# Editing a minibinder against Pcc1

The starting design was a 76-residue minibinder that lay against the transcription factor Pcc1 of an unclassified Phytomonas, pairing one strand with a target strand and resting its second helix on the target's helical surface. All structures and binding outcomes described here were computed, not measured.

Target: MSSCPSVSELGPHFECTIRLPTPDSVSANILFTILKYEQSLSGITKQVDLCQNDTTSSTVVIVLQGATMRSLRVAVNSTLEQAKLVLRTMRLYPPNTQQCEA

Starting binder: MSREERIARAAELRRLLEEEAEKNKDKGILVHYTFISPRGLPPNVTAPFPYEYPEKYLNMVFEFVELIFELDEEAQ

In silico complex, binder last:
Amino acid sequence: MSSCPSVSELGPHFECTIRLPTPDSVSANILFTILKYEQSLSGITKQVDLCQNDTTSSTVVIVLQGATMRSLRVAVNSTLEQAKLVLRTMRLYPPNTQQCEA
Amino acid sequence: MSREERIARAAELRRLLEEEAEKNKDKGILVHYTFISPRGLPPNVTAPFPYEYPEKYLNMVFEFVELIFELDEEAQ
Repeated sequence: MSSCPSVSELGPHFECTIRLPTPDSVSANILFTILKYEQSLSGITKQVDLCQNDTTSSTVVIVLQGATMRSLRVAVNSTLEQAKLVLRTMRLYPPNTQQCEA
Repeated sequence: MSREERIARAAELRRLLEEEAEKNKDKGILVHYTFISPRGLPPNVTAPFPYEYPEKYLNMVFEFVELIFELDEEAQ
């Protein structure tokens, strides 16, 4: 057996993939940017991607990994609370409402 | 809690989560979760969840997922 350290380098982890479909690409980009650059919790791996479904809709995909379900639950809850805040703010202050008035 | 009781509770939680997802499928954003255990085994659990009330439904999602993982481990 070689001394390759990456055979199980991460070891067993619990993983949660969260898919947040959004109604438009502007909202999707804002949410993506905030979630991608938000600081990760200690011991949690976070990957945030933006998948375009068609020209008008996108999905923000968040992959979280943690060593335990307990730590994963904390990370999922934190991520969803941030997403809720961003989405709620955009519903109250839509980013393109004044531009679309024309 | 016995294995049979855990199966029954998981089924009830699934029913409640599916009911809520159906009620909310036309009300905007439903969040889809996929969970994978350390073994990478197939209880890849998906449960739609309205983002407006994530704490309320997140507790049900996690209880369901933990039950499924536990039951699946026992079946090994």

Along the binder's strand, His32, Thr34 and Ile36 made backbone hydrogen bonds to target Arg19, Thr17 and Glu15. Between them, Tyr33 touched target Ile18 and Leu80, and Phe35 touched target Cys16 and Leu72. From the binder's helix, Leu58, Phe62 and Phe69 covered a patch that included target Val76, Met69 and Phe14. Each step edited the running best, initially this design.

## Step 1: Ser37Arg/Leu58Tyr

Judged against the running best, Ser37Arg/Leu58Tyr diminished predicted binding and was dropped. Loop position 37 only grazed the target with either residue. On the helix, Leu58 had touched target Val76 and Asn77, whereas tyrosine kept only Asn77, suggesting that the larger ring fitted poorly beside the valine.

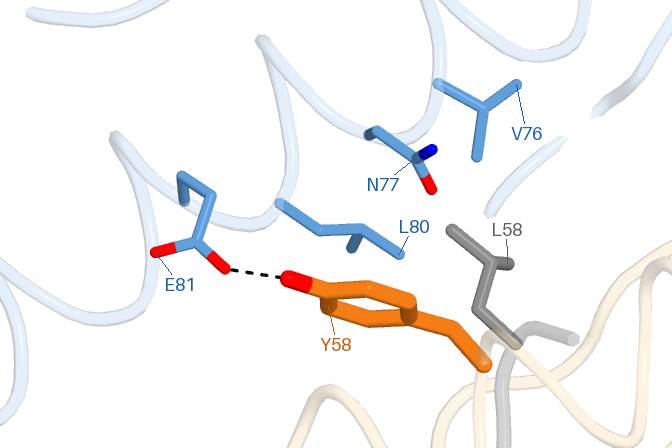
Leu58Tyr, old side chain gray and new orange, with target Val76, Asn77, Leu80 and Glu81 in blue. The close-ups each come from a single predicted structure, whose polar contacts are dashed; the description keeps to bonds found in a majority of the models.

## Step 2: Asn24Tyr/His32Tyr

The computed effect of Asn24Tyr/His32Tyr was strongly unfavorable for binding, and neither edit was kept. Asn24, in the binder's first helix, had no lasting target contact, while His32 paired with target Arg19. The variant could not be placed reliably, so contacts offered no explanation.

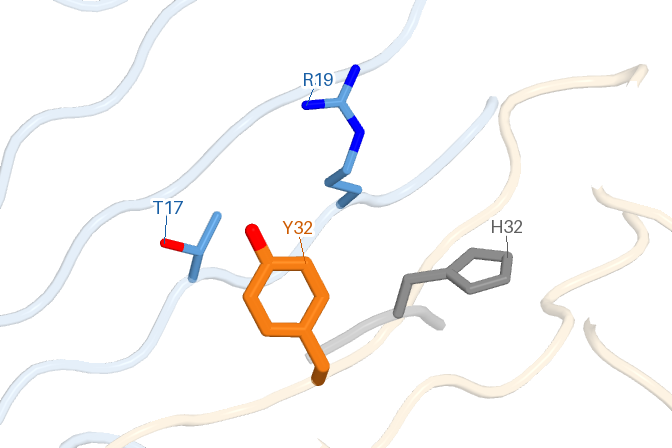
His32Tyr beside target Thr17 and Arg19.

## Step 3: Tyr33Phe/Val65Ser

Were the binder to take on Tyr33Phe/Val65Ser, a large loss of binding would be expected, so the pair was discarded. Phe33 kept tyrosine's contacts and added target Cys16, and helix position 65 still just brushed target Met69. The contacts did not explain the loss, though serine may have destabilized the helix.

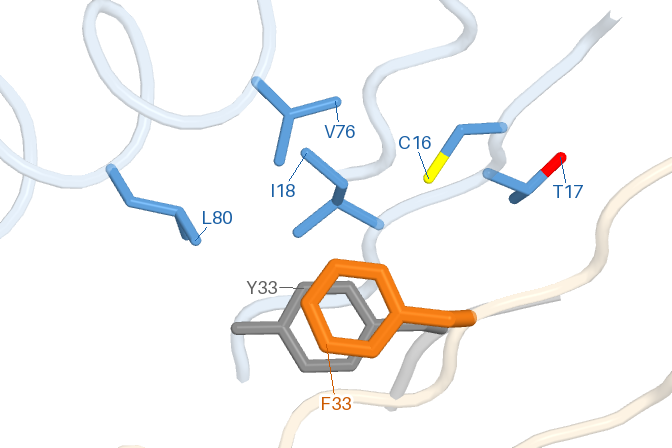
Tyr33Phe among target Cys16, Ile18, Val76 and Leu80.

## Step 4: Thr34Ile/Phe69Tyr

Compared with the running best, Thr34Ile/Phe69Tyr weakened modelled binding and was set aside. Ile34 preserved the backbone bond to target Thr17. Binder Tyr69 held target Phe14 but lost Met69, perhaps because a hydroxyl suited that nonpolar patch poorly. Among other shifts, binder Asn59 lost its hydrogen bond to target Arg73.

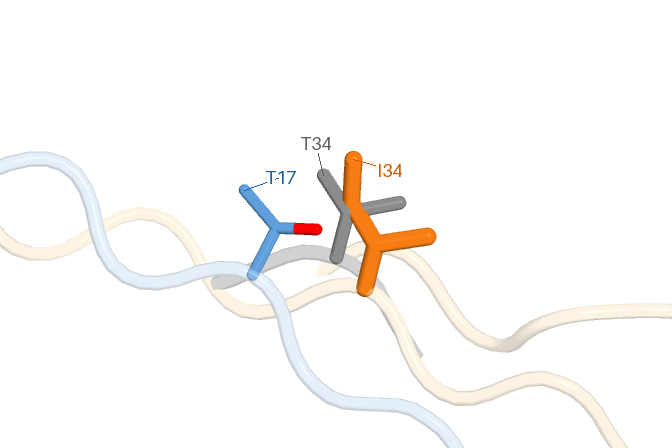
Thr34Ile opposite target Thr17.

## Step 5: His32Tyr/Phe62Glu

For His32Tyr/Phe62Glu, the predicted effect on binding was very unfavorable, and the pair was rejected. No dependable pose emerged. Binder Phe62 had lain against target Met69, Arg73 and Val76, where burying a carboxylate would probably be costly, but His32Tyr may also have contributed.

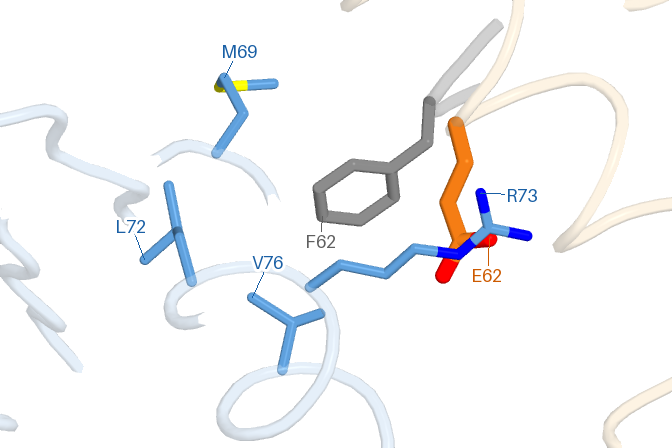
Phe62Glu, overlaid on the earlier pose, with target Met69, Leu72, Arg73 and Val76.

## Step 6: Pro54Ile/Phe62Leu

Adopting Pro54Ile/Phe62Leu would bring a predicted loss of binding, so the running best stood. Loop residue Ile54 gained target Leu87, while Leu62 met target Asn77 and Leu80 instead of Met69, Arg73 and Val76. This suggested that the binder had shifted, possibly for want of its aromatic anchor.

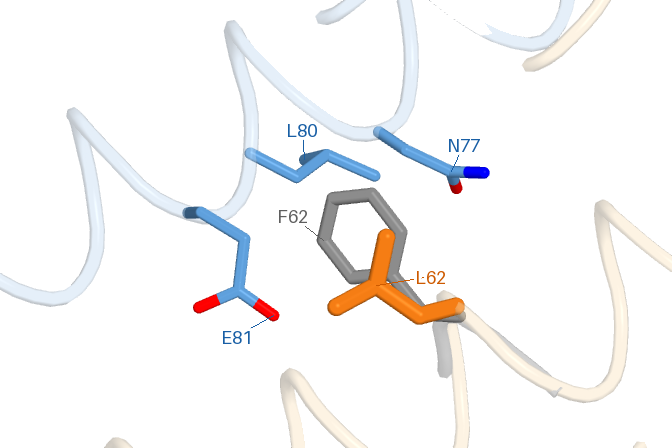
Phe62Leu, with the old binder overlaid on the new pose, near target Asn77, Leu80 and Glu81.

## Step 7: His32Met/Glu52Gln

Against the running best, His32Met/Glu52Gln sharply reduced computed binding and was not retained. Binder loop residue Glu52 had lacked a stable partner, so disturbed pairing between position 32 and target Arg19 was plausible. The variant's placement was too uncertain to confirm this.

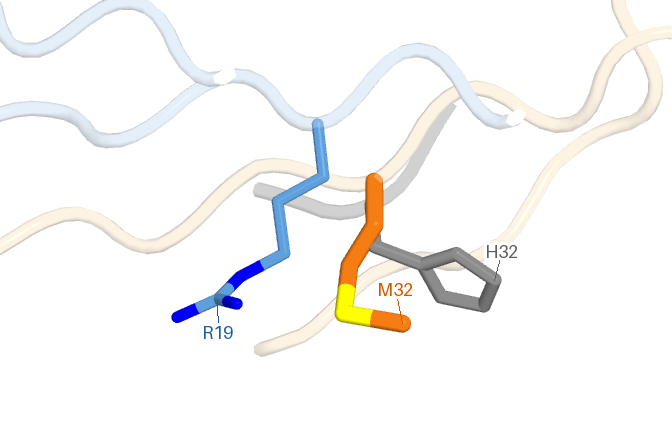
His32Met beside target Arg19.

## Step 8: Ile36Leu/Pro50Asp

The modelled effect of Ile36Leu/Pro50Asp was favorable for binding, and this variant became the running best. Like isoleucine, Leu36 leaned on target Glu15 and bonded to its backbone. Loop position 50 had no persistent contact before or after. The contacts left the gain unexplained, though a subtler fit or altered loop flexibility could account for it.

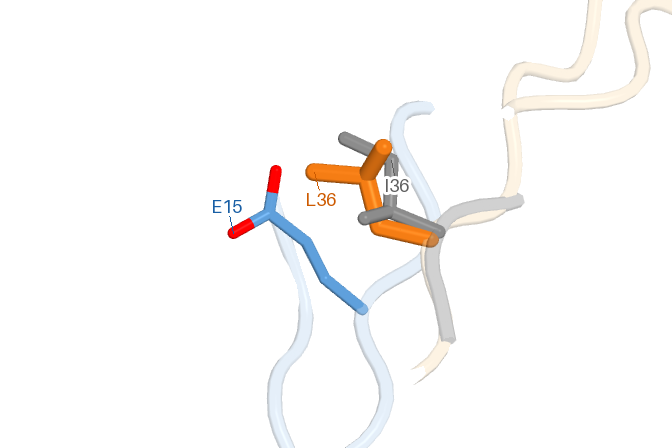
Ile36Leu beside target Glu15.

## Step 9: Tyr51Phe/Glu52Gln

Were the binder to carry Tyr51Phe/Glu52Gln, essentially no change in binding would be expected, and the pair was not adopted. In the running best, Tyr51 rested on target Leu87 and Arg91. Phenylalanine did the same, suggesting that the hydroxyl was dispensable. Gln52 gained a backbone hydrogen bond to target Lys84, while binder His32 lost its packing against target Arg19.

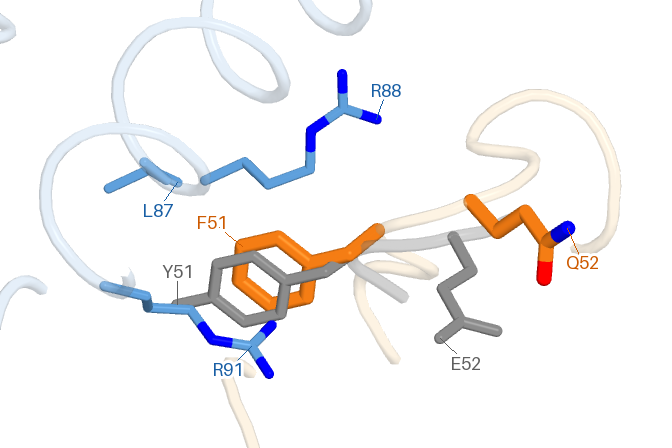
Tyr51Phe/Glu52Gln near target Leu87, Arg88 and Arg91.

## Step 10: Tyr51Glu/Ile68Val

Relative to the running best, Tyr51Glu/Ile68Val left predicted binding about level and was passed over. Glu51 traded ring packing for a salt bridge with target Arg91 and backbone hydrogen bonds to Lys84 and Arg88, apparently an even exchange on this basic surface. Helix position 68 remained without a steady contact.

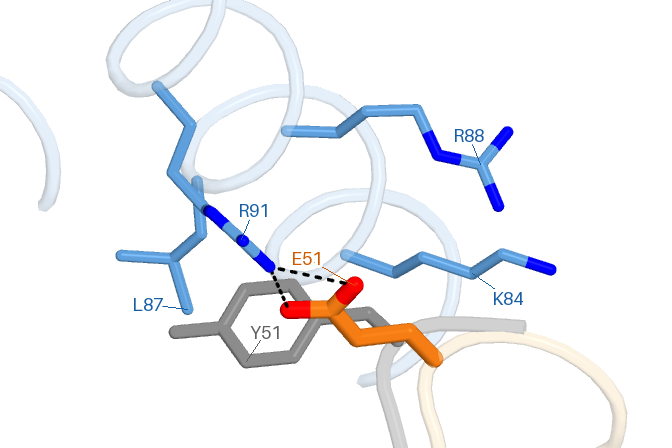
Tyr51Glu with target Lys84, Leu87, Arg88 and Arg91.

## Step 11: Tyr33Pro/Phe62Asp

Tyr33Pro/Phe62Asp had a strongly unfavorable computed effect on binding and was discarded. Without a trustworthy pose, only general chemistry suggested why. Proline lacks a backbone NH and tends to disrupt strands, while aspartate put a charge where a ring had covered target Met69 and Val76.

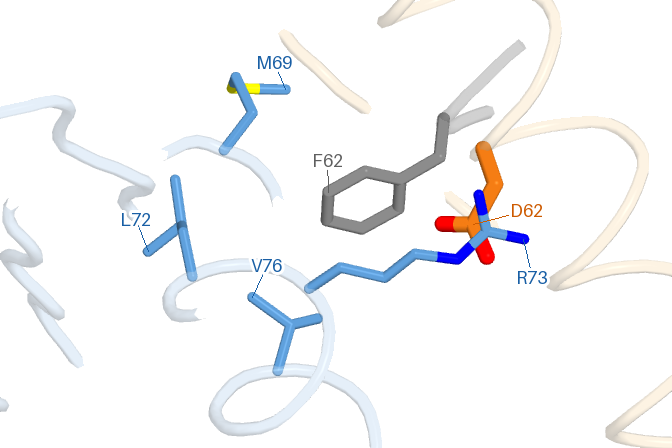
Phe62Asp, overlaid on the earlier pose, with target Met69, Leu72, Arg73 and Val76.

## Step 12: His32Gln/Phe69Trp

Taking on His32Gln/Phe69Trp would cost predicted binding, so both edits were left behind. Gln32 still paired with target Arg19 but no longer reached Pro21. Binder Trp69 kept target Phe14 and lost Met69, as tyrosine had, hinting that phenylalanine better matched this space.

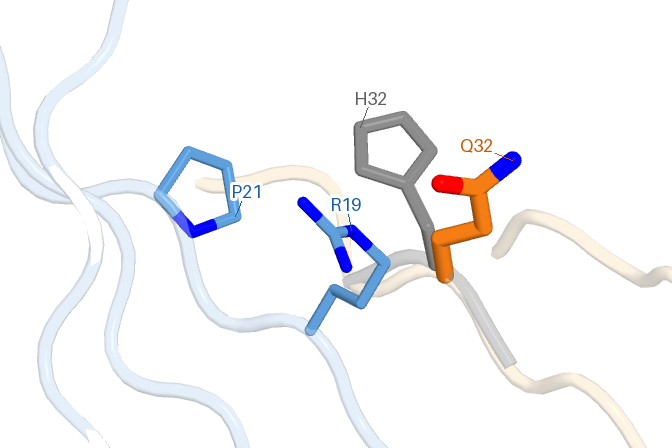
His32Gln near target Arg19 and Pro21.

## Step 13: Phe35Leu/Leu58Tyr

Judged against the running best, Phe35Leu/Leu58Tyr greatly diminished modelled binding and was dropped. The smaller Leu35 retained target Cys16 but lost Leu72, and Tyr58 again gave up target Val76. Both edits probably loosened the hydrophobic centre of the interface.

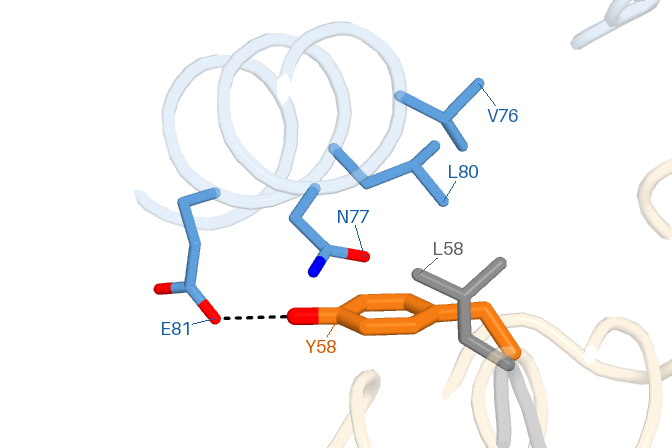
Leu58Tyr facing target Val76, Asn77, Leu80 and Glu81.

## Step 14: Arg39Glu/Asn59Ser

The predicted effect of Arg39Glu/Asn59Ser was roughly neutral for binding, and the running best stayed. Loop position 39 had no regular target partner with either charge. The shorter Ser59 lost the hydrogen bond to target Arg73, which seemingly mattered little, although binder Pro54 also gained contact with target Leu80.

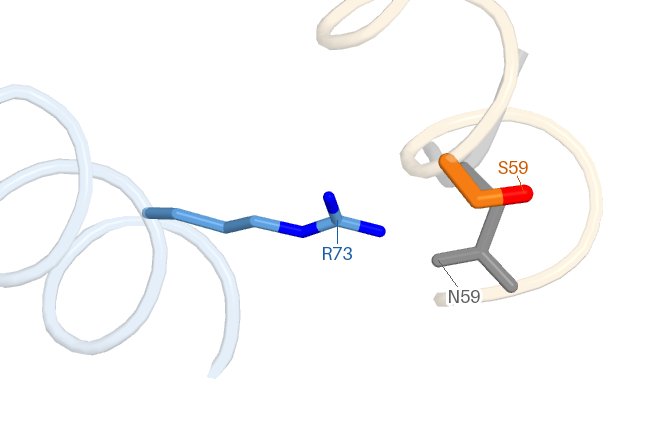
Asn59Ser beside target Arg73.

## Step 15: Ile29Pro/Glu55Gly

Were the binder to acquire Ile29Pro/Glu55Gly, improved binding would be expected, so both loop edits were carried forward. Position 29 moved from target Pro21 to Leu20, while position 55 still only skimmed target Asn77. Binder Tyr33, Phe35 and Pro54 gained target Cys16, Met69 and Leu80, respectively. Rigid proline and flexible glycine may have let the binder settle more snugly.

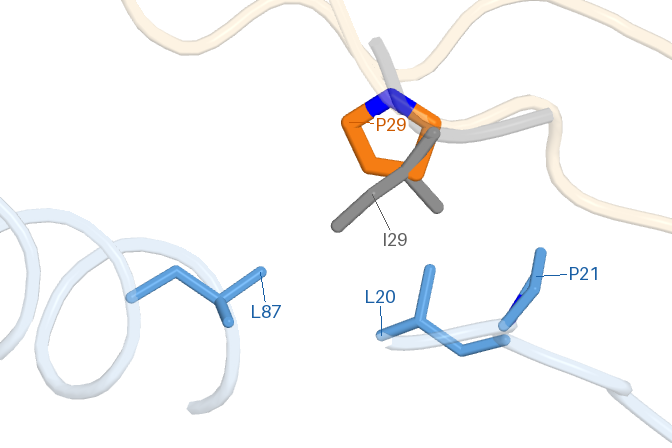
Ile29Pro near target Leu20, Pro21 and Leu87.

## Step 16: Leu36Ile/Ile68Val

Compared with the new running best, Leu36Ile/Ile68Val lowered computed binding and was rejected. Neither position changed its own target contacts, but binder Phe35 and Val65 both lost target Met69. Because Ile68Val had been part of a neutral pair, this suggested, without proving, a preference for leucine at position 36.

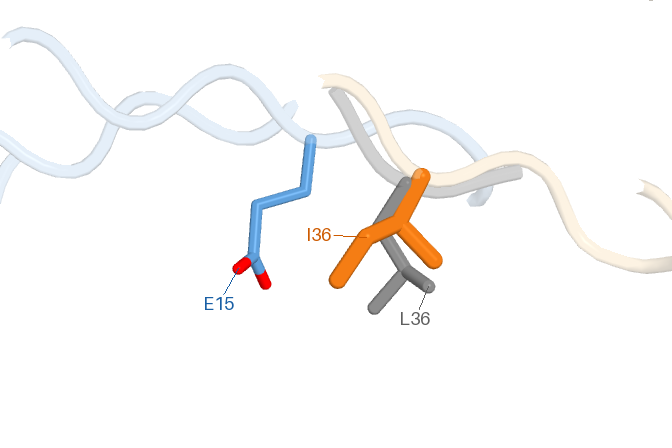
Leu36Ile beside target Glu15.

## Step 17: Leu36Glu/Leu58Tyr

For Leu36Glu/Leu58Tyr, the modelled effect on binding was highly unfavorable, and neither edit survived. Glu36 kept its backbone bond but brought a negative charge close to target Glu15, probably causing repulsion. Tyr58 once more lost target Val76.

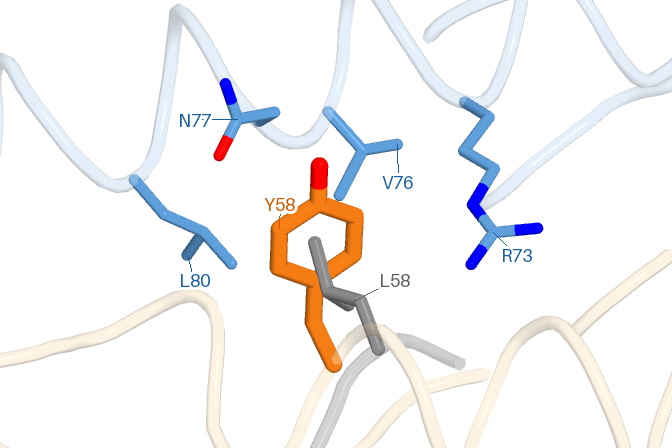
Leu58Tyr with target Arg73, Val76, Asn77 and Leu80.

## Step 18: His32Arg/Phe49Val

Accepting His32Arg/Phe49Val would mean a large predicted loss of binding, so the running best remained. Binder loop residue Phe49 had spanned target Leu80, Ala83, Lys84 and Leu87, but the small valine reached only Lys84. Arg32 kept its backbone bond to target Arg19 and lost the packing, perhaps because both side chains were positive.

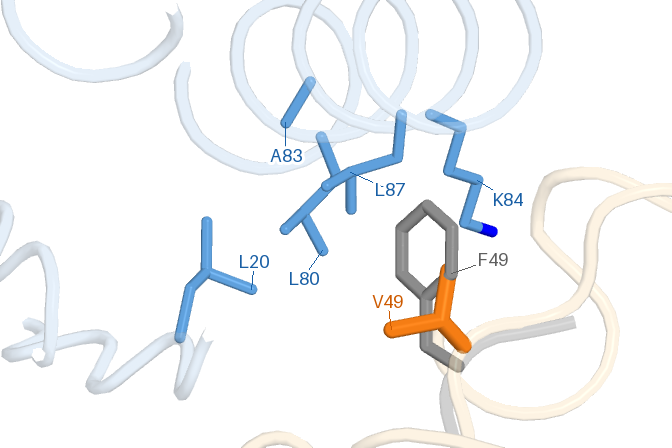
Phe49Val among target Leu20, Leu80, Ala83, Lys84 and Leu87.

## Step 19: Pro54Ser/Asn59Asp

Set against the running best, Pro54Ser/Asn59Asp reduced predicted binding and was not kept. Pro54 had nestled against target Leu80, Glu81 and Lys84, whereas serine merely grazed Lys84. Asp59 formed a salt bridge with target Arg73, which apparently could not offset the lost packing.

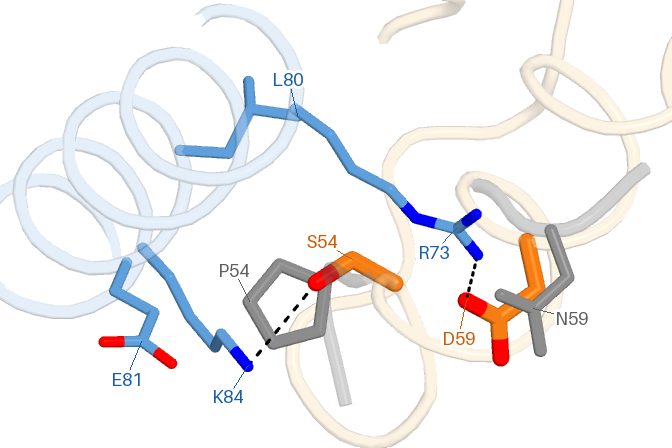
Pro54Ser/Asn59Asp with target Arg73, Leu80, Glu81 and Lys84.

## The final design: Ile29Pro/Ile36Leu/Pro50Asp/Glu55Gly

The overall best combined the edits of steps 8 and 15. Its predicted binding was far better than the starting design's, and its interface was modelled with confidence.

Final binder: MSREERIARAAELRRLLEEEAEKNKDKGPLVHYTFLSPRGLPPNVTAPFDYEYPGKYLNMVFEFVELIFELDEEAQ

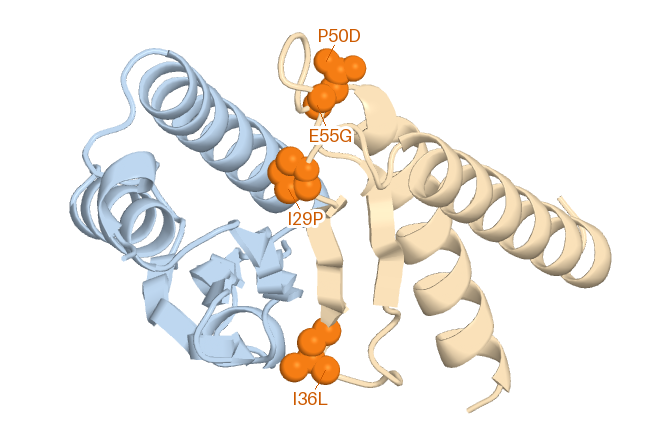
The final complex, with the target pale blue, the binder pale orange and the changed side chains as orange spheres.

## What Pcc1 wants from a binder

The predictions favored a binder strand whose positions 32, 34 and 36 paired with target Arg19, Thr17 and Glu15, with histidine at 32 and leucine at 36. Beside it, they favored closely fitted, largely nonpolar side chains: binder Tyr33 and Phe35 over target Cys16, Ile18 and Leu72; binder Leu58, Phe62 and Phe69 over target Val76, Met69 and Phe14; and binder Phe49 and Pro54 around target Leu80 and Lys84. In the binder's loops, Pro29 with Gly55 was preferred, and position 51 tolerated either a ring or an acid near target Arg91.

Since edits always came in pairs, the lessons for single positions remained inferences. The predictions disfavored binders with acids at 36 or 62, proline within the strand, tyrosine at 58, larger rings at 69, or smaller side chains at 35, 49 or 62. New salt bridges to target Arg73 did not rescue designs that had given up hydrophobic packing.